User: The target is the abasic site processing protein from Finegoldia.

Target sequence: MCSRFELNISKLDLLKRYNKKQITKFNPKTEVFPGQQILTLCDEFDHMRWGIDVNFMKKSIINSRIEKIYTSKFFKEDFECRRCLIPATAFFEWNQKNKDKYRLTVANQQIFSIAGIFREYESQETSIRHVSMLTTEAKGLIAEIHTRMPIILPQSFEQTYLHGENSKEIHEFLLDNFIDLDMENLSDSQLTFL

Starting minibinder: EEFLKKASDEEIMEGMAKTLREAGIIEKASPEEYKRMEKLRKKMRRALLDPEEAEKLDLVEKLFFRALKEYLRELKEEKEQ

This is the structural model for those sequences.
């Protein structure tokens, strides 16, 4: 389960990366947790709660498996109609066996976009949005420590992911998508004291 | 579709469980999760029998109900082959 990421960057670098002129209520975070309001991008920046609620099960779903989008159909409409980017500077995973914590980054990219889907809720007089991170089977170095990884979009695909009309074609691209990651062990004895 | 009204409790529960697992909502249901699933199964049964009950479902429950109906249709097609 992908349950932790970092968005630790200046407001100016964030705006430059996404070619936007302004953002309200932005604070860098060294760690972002499930249930928090997180920064997202569709046409404009927005803040959405990380976790789509399934109230009858008392569950909040923070990850949606790309492999199951069409078979389960629970997130199908969200994927077809409500795609967003989740800006990040790193994400964190734990080795499933020894519980070491790792920080993962995209080679040569300070900021990258995690693929997200969101759901809208009517709450009295406002529209409330909750976001789930799309995940895929782990590939590359992270596969040695964990079975899943967030879907990280190539920058060149971000606009197609956000606005493309052919969701089946986007789905096929995401199933085959791979991005090289750098992996740093944060639980190494030399690093434990930093 | 009259065959939807004849679905067994076991078929409804299996269809719900399939959707819950594939959406990542459960992996192995705890006793408390199973109680919530049983409560939902009864709701799904009522919705299958009565369109007015189906209209009373909230947004998330309606998505679940739609997925359940598709599962039951697929199950019927498999039996006829």
């Amino acid at each position: 389960m992908c349950s932790r990421f970092e968005l630790n960057i200046s407001k100016l670098d964030l705006l430059k990366r996404y070619n936007k002129k302004q953002i309200t209520k932005f604070n860098p975070k060294t760690e972002v947790f499930p249930g928090q309001q997180i920064l997202t991008l569709c046409d404009e920046f927005d803040h959405m709660r990380w976790g789509i609620d399934v109230n009858f099960m008392k569950k909040s779903i923070i990850n949606s498996r790309i492999e199951k989008i069409y078979t389960s159909k629970f997130f199908k409409e969200d994927f077809e109609c409500r795609r967003c980017l989740i800006p990040a500077t790193a994400f964190f995973e734990w080795n499933q066996k020894n519980k070491d914590k790792y920080r993962l980054t995209v080679a040569n990219q300070q900021i990258f976009s995690i693929a997200g889907i969101f759901r809208e809720y009517e709450s009295q007089e406002t529209s409330i949005r909750h976001v789930s991170m799309l995940t895929t089977e782990a590939k590359g170095l992270i596969a040695e420590i964990h079975t899943r990884m967030p879907i990280i979009l190539p920058q060149s695909f971000e606009q197609t992911y956000l606005h493309g009309e052919n969701s089946k074609e986007i789905h096929e691209f995401l199933l085959d998508n791979f991005i090289d990651l750098d992996m740093e062990n944060l639980s190494d004895s030399q690093l434990t004291f930093l | 579709e009259e065959f939807l009204k004849k679905a067994s409790d076991e078929e409804i529960m299996e269809g719900m469980a399939k959707t819950l697992r594939e959406a990542g909502i459960i992996e192995k249901a705890s006793p408390e999760e199973y109680k919530r699933m049983e409560k939902l199964r009864k709701k799904m049964r009522r919705a299958l029998l009565d369109p007015e009950e189906a209209e009373k479902l909230d947004l998330v429950e309606k998505l679940f109900f739609r997925a359940l109906k598709e599962y039951l249709r697929e199950l019927k097609e498999e039996k006829e082959q």

All structures and binding outcomes here come from computation, not measurement.

Judge the variant with L to F at binder position 48: does predicted binding drop?

Advisor: No, it climbs sharply, making this the running best. Neither side chain at this helical position steadily touches the target, so the benefit is presumably indirect. Elsewhere, binder E22 gains a hydrogen bond to target T71, and binder A67 meets target K73.

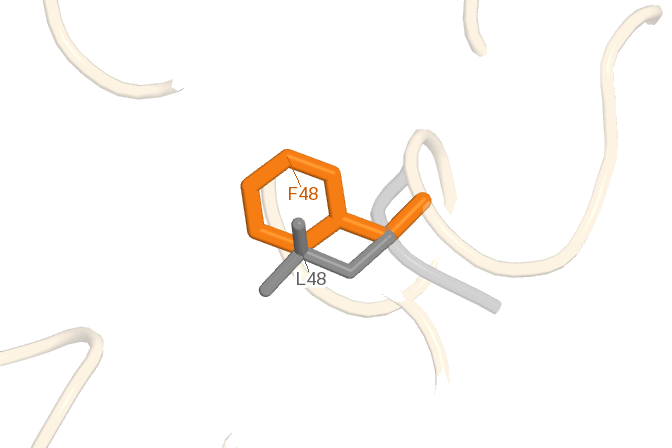
L to F at position 48, with no target residue close enough to draw; close-ups show old side chains gray, new ones orange and target residues blue. The close-ups each come from a single predicted structure, whose polar contacts are dashed; the text counts only contacts that most of the models share.

User: Would R to Y at position 21 beat the running best?

Advisor: Probably not; they are predicted to be even, so R21 stays. Both residues hydrogen-bond to target R65 through their backbone, which plausibly makes the side chain unimportant.

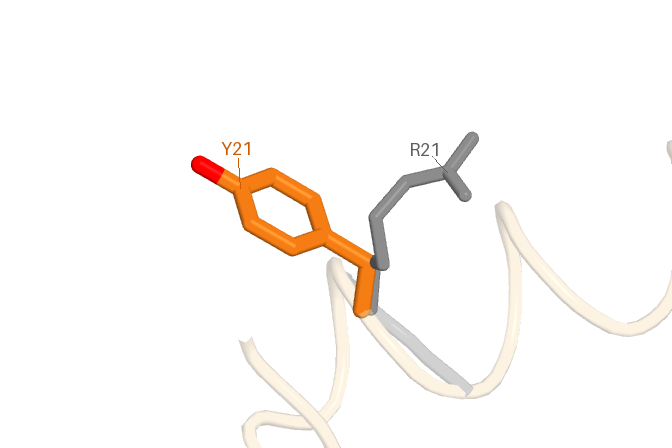
R to Y at position 21, with no target residue close enough to draw.

User: Does E to Q at position 70 improve or worsen binding?

Advisor: It worsens predicted binding, so E70 stays. Both side chains rest against target K73. Losing a negative charge beside lysine might matter, but the contacts themselves don't explain the decline.

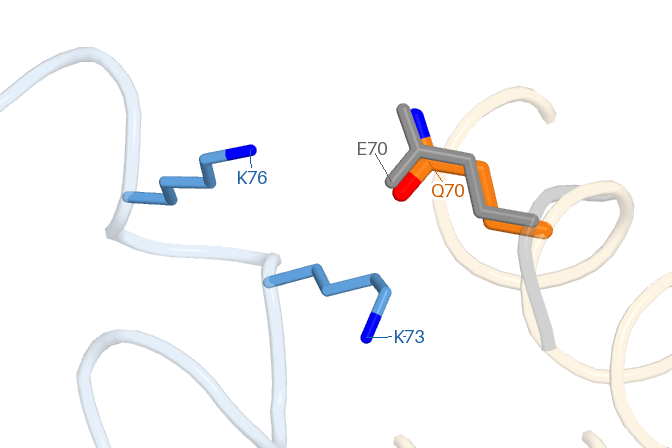
E to Q at position 70, with target K73 and K76.

User: Judge V to N at position 60: does binding drop?

Advisor: No, predicted binding rises greatly, and this becomes the running best. Valine sits against target V54, F56, F74 and Y121. Asparagine keeps F56 and Y121 while hydrogen-bonding to R119, Y121 and the backbone of D53. Its small amide probably satisfies polar groups that valine cannot. Binder E22 also gains a salt bridge to target K68.

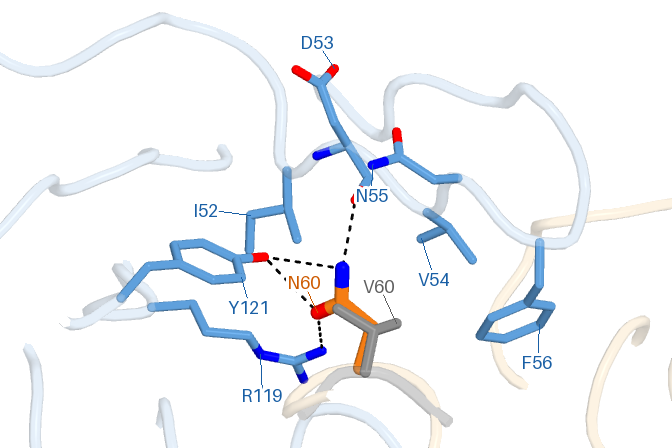
V to N at position 60, with target D53, F56, R119 and Y121.

User: If A to V at position 7 were built, would it beat the running best?

Advisor: Probably not; the predictions are level, and A7 remains. This loop position makes no lasting target contact with either side chain.

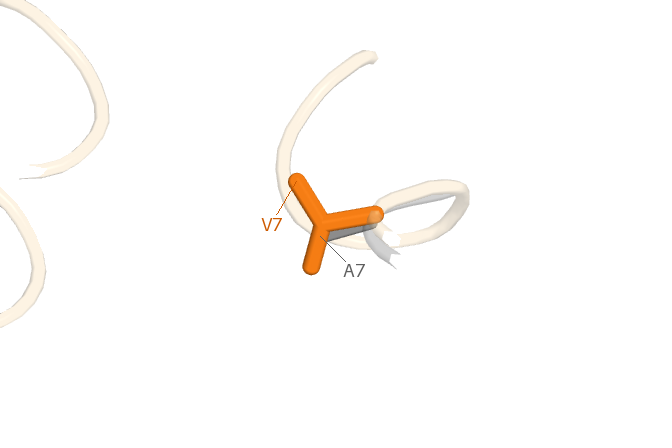
A to V at position 7, with no target residue close enough to draw.

User: Can you tell me whether E to M at position 33 helps or hurts?

Advisor: Neither; it looks neutral in the predictions and isn't kept. Glutamate lies against target M57 and forms a salt bridge with target K59, whereas methionine only grazes M57. That bridge appears dispensable.

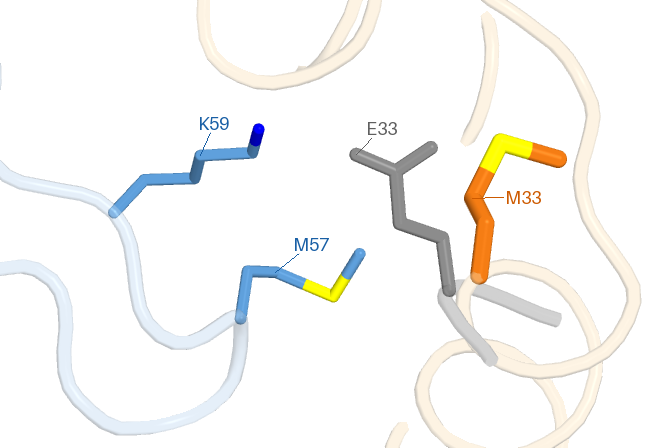
E to M at position 33, with target M57 and K59.

User: Judge N to Y at position 60: does binding drop?

Advisor: Yes, predicted binding drops steeply, so N60 stays. Tyrosine still touches target F56 and Y121, but the hydrogen bonds to D53, R119 and Y121 vanish. The ring is probably too large to place a polar group where the amide sits.

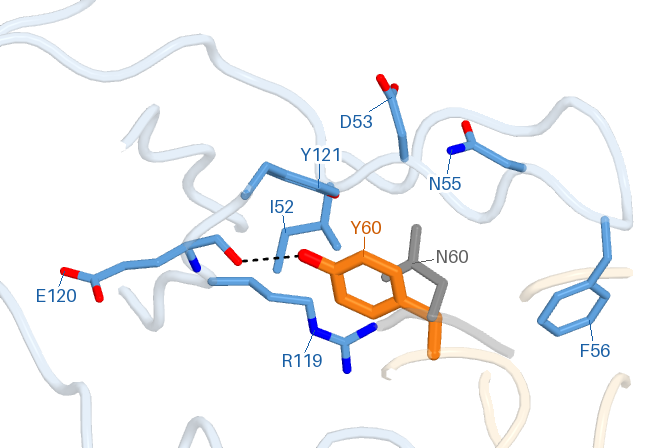
N to Y at position 60, with target D53, F56, R119 and Y121.

User: Would a variant with E to M at position 1, A to F at 23 and R to E at 36 beat the running best?

Advisor: Probably not; it is predicted to fall far short and is discarded. Position 1 stays out of contact, and F23 meets target F74 as alanine does. Binder E36 turns a like-charge pairing with target K58 into a salt bridge, but binder E22 loses target K68, T71 and S72. Crowding by F23 is possible, though no change is isolated.

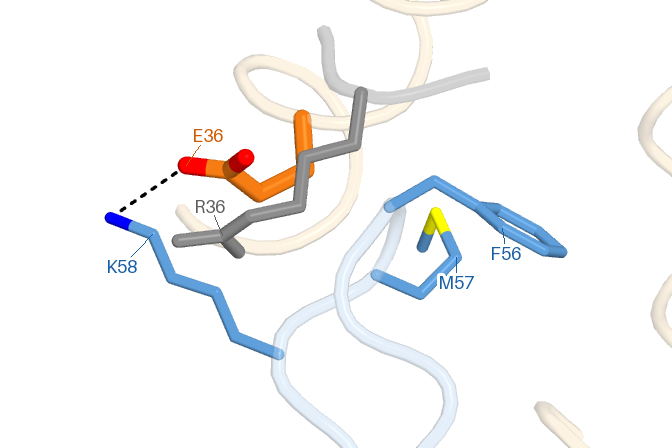
R to E at position 36, with target F56, M57 and K58.

User: Does L to Y at position 20 improve or worsen binding?

Advisor: It worsens predicted binding greatly, so L20 stays. Leucine rests on target M57, and tyrosine reaches F56 too. Despite that added contact, a bulky ring with a hydroxyl may fit this hydrophobic patch poorly.

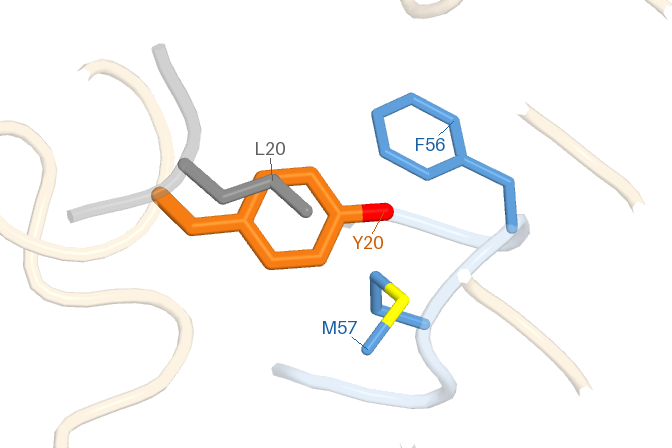
L to Y at position 20, with target F56 and M57.

User: Judge M to L at position 37, L to N at 63 and R to K at 66 together: does binding drop?

Advisor: Yes, predicted binding falls sharply, and none is kept. In the running best, M37 touches target M57, L63 lies against target F74 and R119, and R66 pairs with target E77. The variant has no reliably modelled placement, so neither its contacts nor the responsible change can be identified.

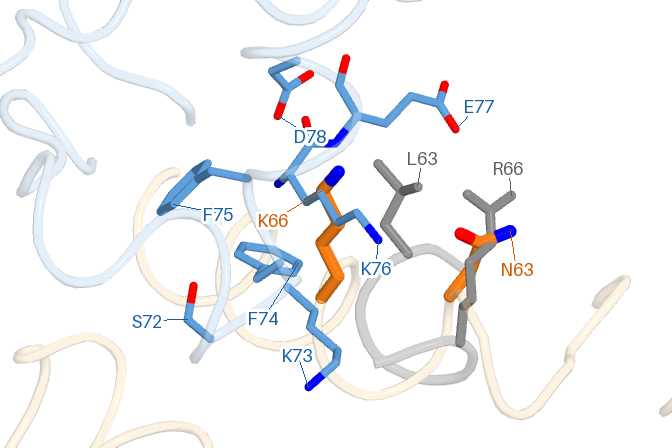
L to N at position 63 and R to K at 66, laid onto the earlier design's pose, with target K73, F74 and E77.

User: Would I to W at position 25, L to I at 59 and A to S at 67 beat the running best?

Advisor: Probably not; the variant is predicted to be far weaker and is set aside. In its loop, binder I25 touches target V54, M57, K59, I61 and F74; tryptophan trades K59 for F56. Binder I59 keeps target Y121 but loses R119, and binder S67 swaps contact with target K73 for a hydrogen bond to the S72 backbone. Tryptophan may be too large, but the changes can't be separated.

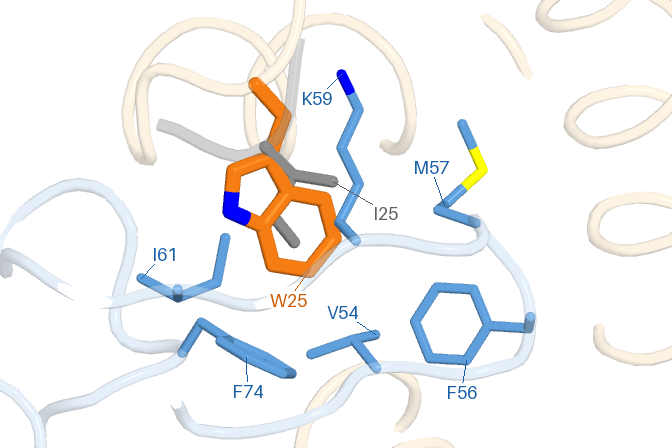
I to W at position 25, with target V54, F56, M57, K59, I61 and F74.

User: Is E to A at position 33 better or worse?

Advisor: Neither; predicted binding is similar, so E33 remains. Alanine only brushes target M57 and cannot pair with target K59, again suggesting that bridge is optional. Binder E22 also loses its bridge to target K68, without evident cost.

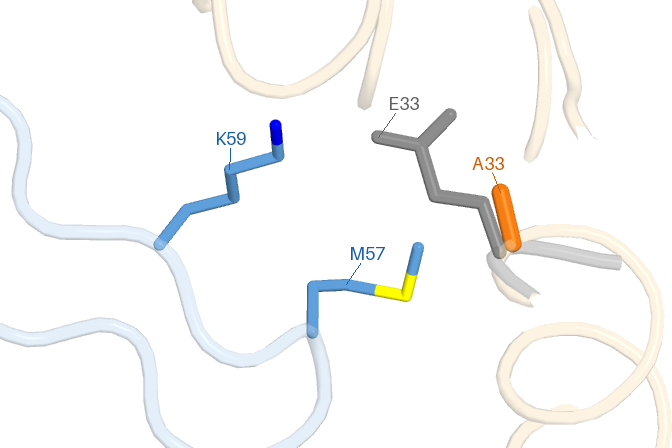
E to A at position 33, with target M57 and K59.

User: Judge E to L at position 14, L to Y at 63 and E to I at 70: does binding drop?

Advisor: No, it holds steady in the predictions, and the running best stands. Position 14 remains out of contact. Binder Y63 keeps target F74 and R119 and adds hydrogen bonds to E77 and R82, while binder I70 still touches target K73. Gains and losses may cancel.

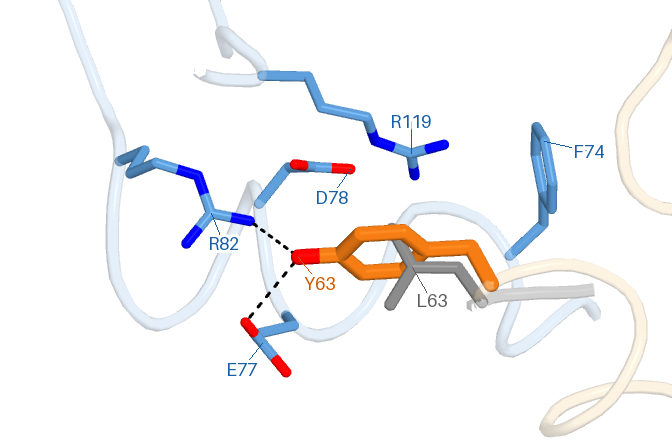
L to Y at position 63, with target F74, E77, R82 and R119.

User: Would T to I at position 19, E to D at 33 and Y to T at 71 beat the running best?

Advisor: Most likely, yes; predicted binding improves, and all three carry forward. Position 19 shifts from grazing target S72 to grazing F74, D33 preserves contact with target M57 and the K59 bridge, and binder T71 newly brushes target K73. Binder A23 gains target F75, while binder E22 loses K68, T71 and S72. These contacts don't clearly explain the gain or single out a change.

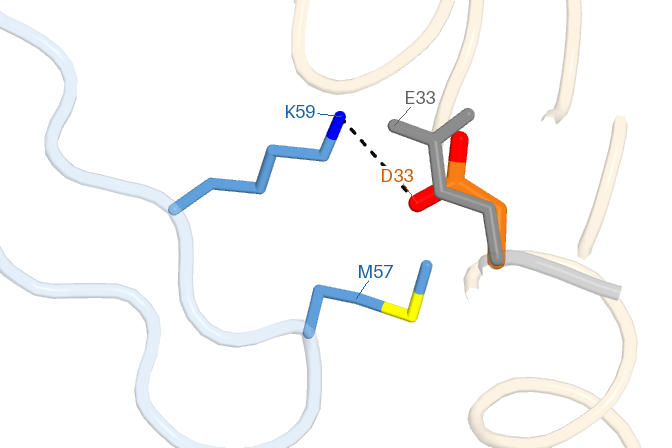
E to D at position 33, with target M57 and K59.

User: Do R to Y at position 36, E to V at 70 and T to E at 71 improve or worsen binding?

Advisor: Neither; the prediction is about even, and they aren't adopted. Binder Y36 lies against target M57 and K58, as arginine does. Binder V70 keeps touching target K73, and binder E71 forms a salt bridge with it, perhaps replacing the charge removed next door.

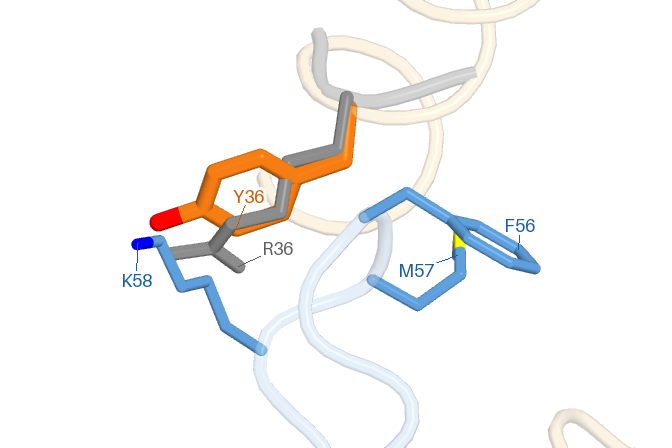
R to Y at position 36, with target F56, M57 and K58.

User: Judge L to Y at position 20, F to L at 64 and A to T at 67: does binding drop?

Advisor: Yes, steeply in the predictions, so none is kept. The binder shifts, with Y20 leaving target M57 for V54, F56, F74 and a hydrogen bond to N55. Binder F64 contacts target F56 and F74, whereas leucine only grazes N55. Position 67 keeps target K73. Y20 is harmful alone, and losing the aromatic contacts of F64 may add to that.

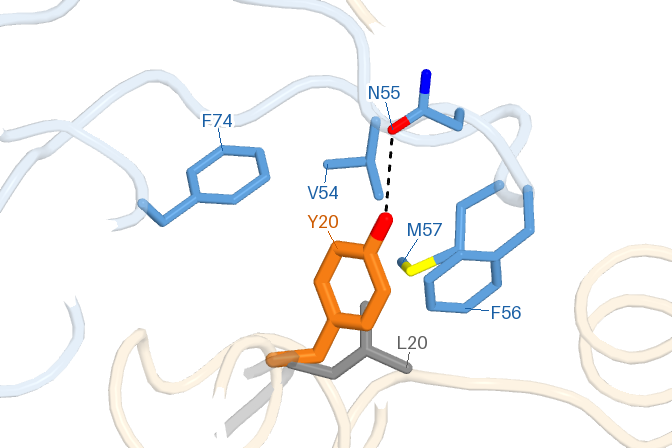
L to Y at position 20, with target V54, N55, F56, M57 and F74.

User: Would L to V at position 40 beat the running best?

Advisor: Probably not; it is predicted to fall short, so L40 stays. Both residues touch target F56. Valine is shorter and less suited to a helix, so it may cover that ring less well.

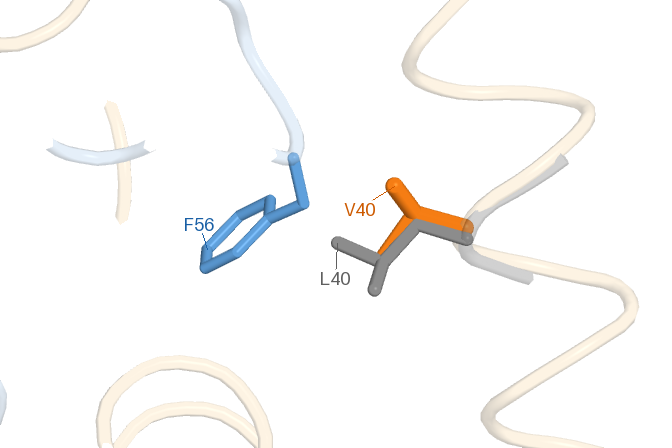
L to V at position 40, with target F56.

User: Do D to Q at position 33, E to D at 61 and L to R at 63 improve or worsen binding?

Advisor: They worsen predicted binding greatly and are dropped. Binder Q33 keeps target M57 but loses the K59 bridge, and binder D61 loses a faint touch on target F56. Binder R63 leaves target F74 and, despite hydrogen-bonding to the E120 backbone, puts positive charge near target R82 and R119. Repulsion is a plausible cause, though it isn't isolated.

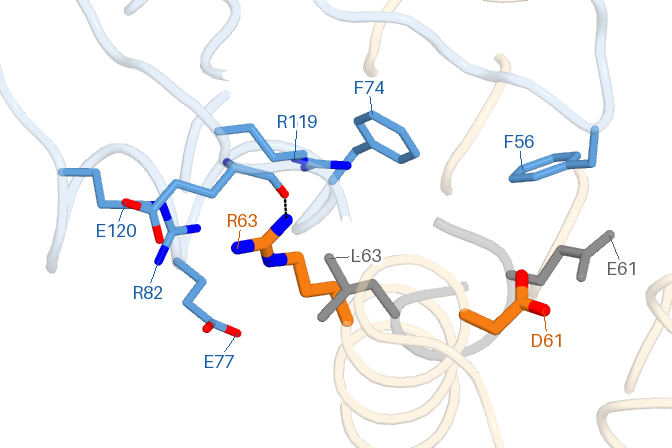
L to R at position 63 and E to D at 61, with target F56, F74, R82, R119 and E120.

User: Which design is best overall?

Advisor: The one combining L to F at position 48, V to N at 60, T to I at 19, E to D at 33 and Y to T at 71. It is predicted to bind far better than the start, with a confidently modelled interface.

Final sequence: EEFLKKASDEEIMEGMAKILREAGIIEKASPEDYKRMEKLRKKMRRAFLDPEEAEKLDLNEKLFFRALKETLRELKEEKEQ

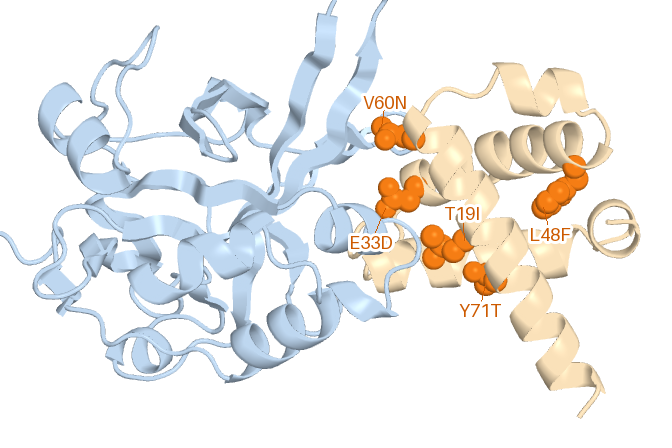
The final complex, with the target pale blue, the binder pale orange and side chains that differ from the start as orange spheres.

User: What does this target want from a binder?

Advisor: The predictions favor hydrophobic cover over target F56, M57 and F74, supplied by binder L20, A23, I25, M37, L40, L63 and F64. At binder position 60 they favor a small polar residue, asparagine, hydrogen-bonding to target D53, R119 and Y121. They also favor F48, outside the interface.

Around the edge, binder R66 pairs with target E77, and binder E70 and E74 meet target K73. Positions 21 and 33 tolerate variety, and an added salt bridge guarantees no gain.

The predictions disfavor tyrosine at binder positions 20 and 60, valine at 40 and glutamine at 70. Less certainly, since these come only with other changes, they argue against large rings at 23 and 25, asparagine or arginine at 63, and leucine at 64.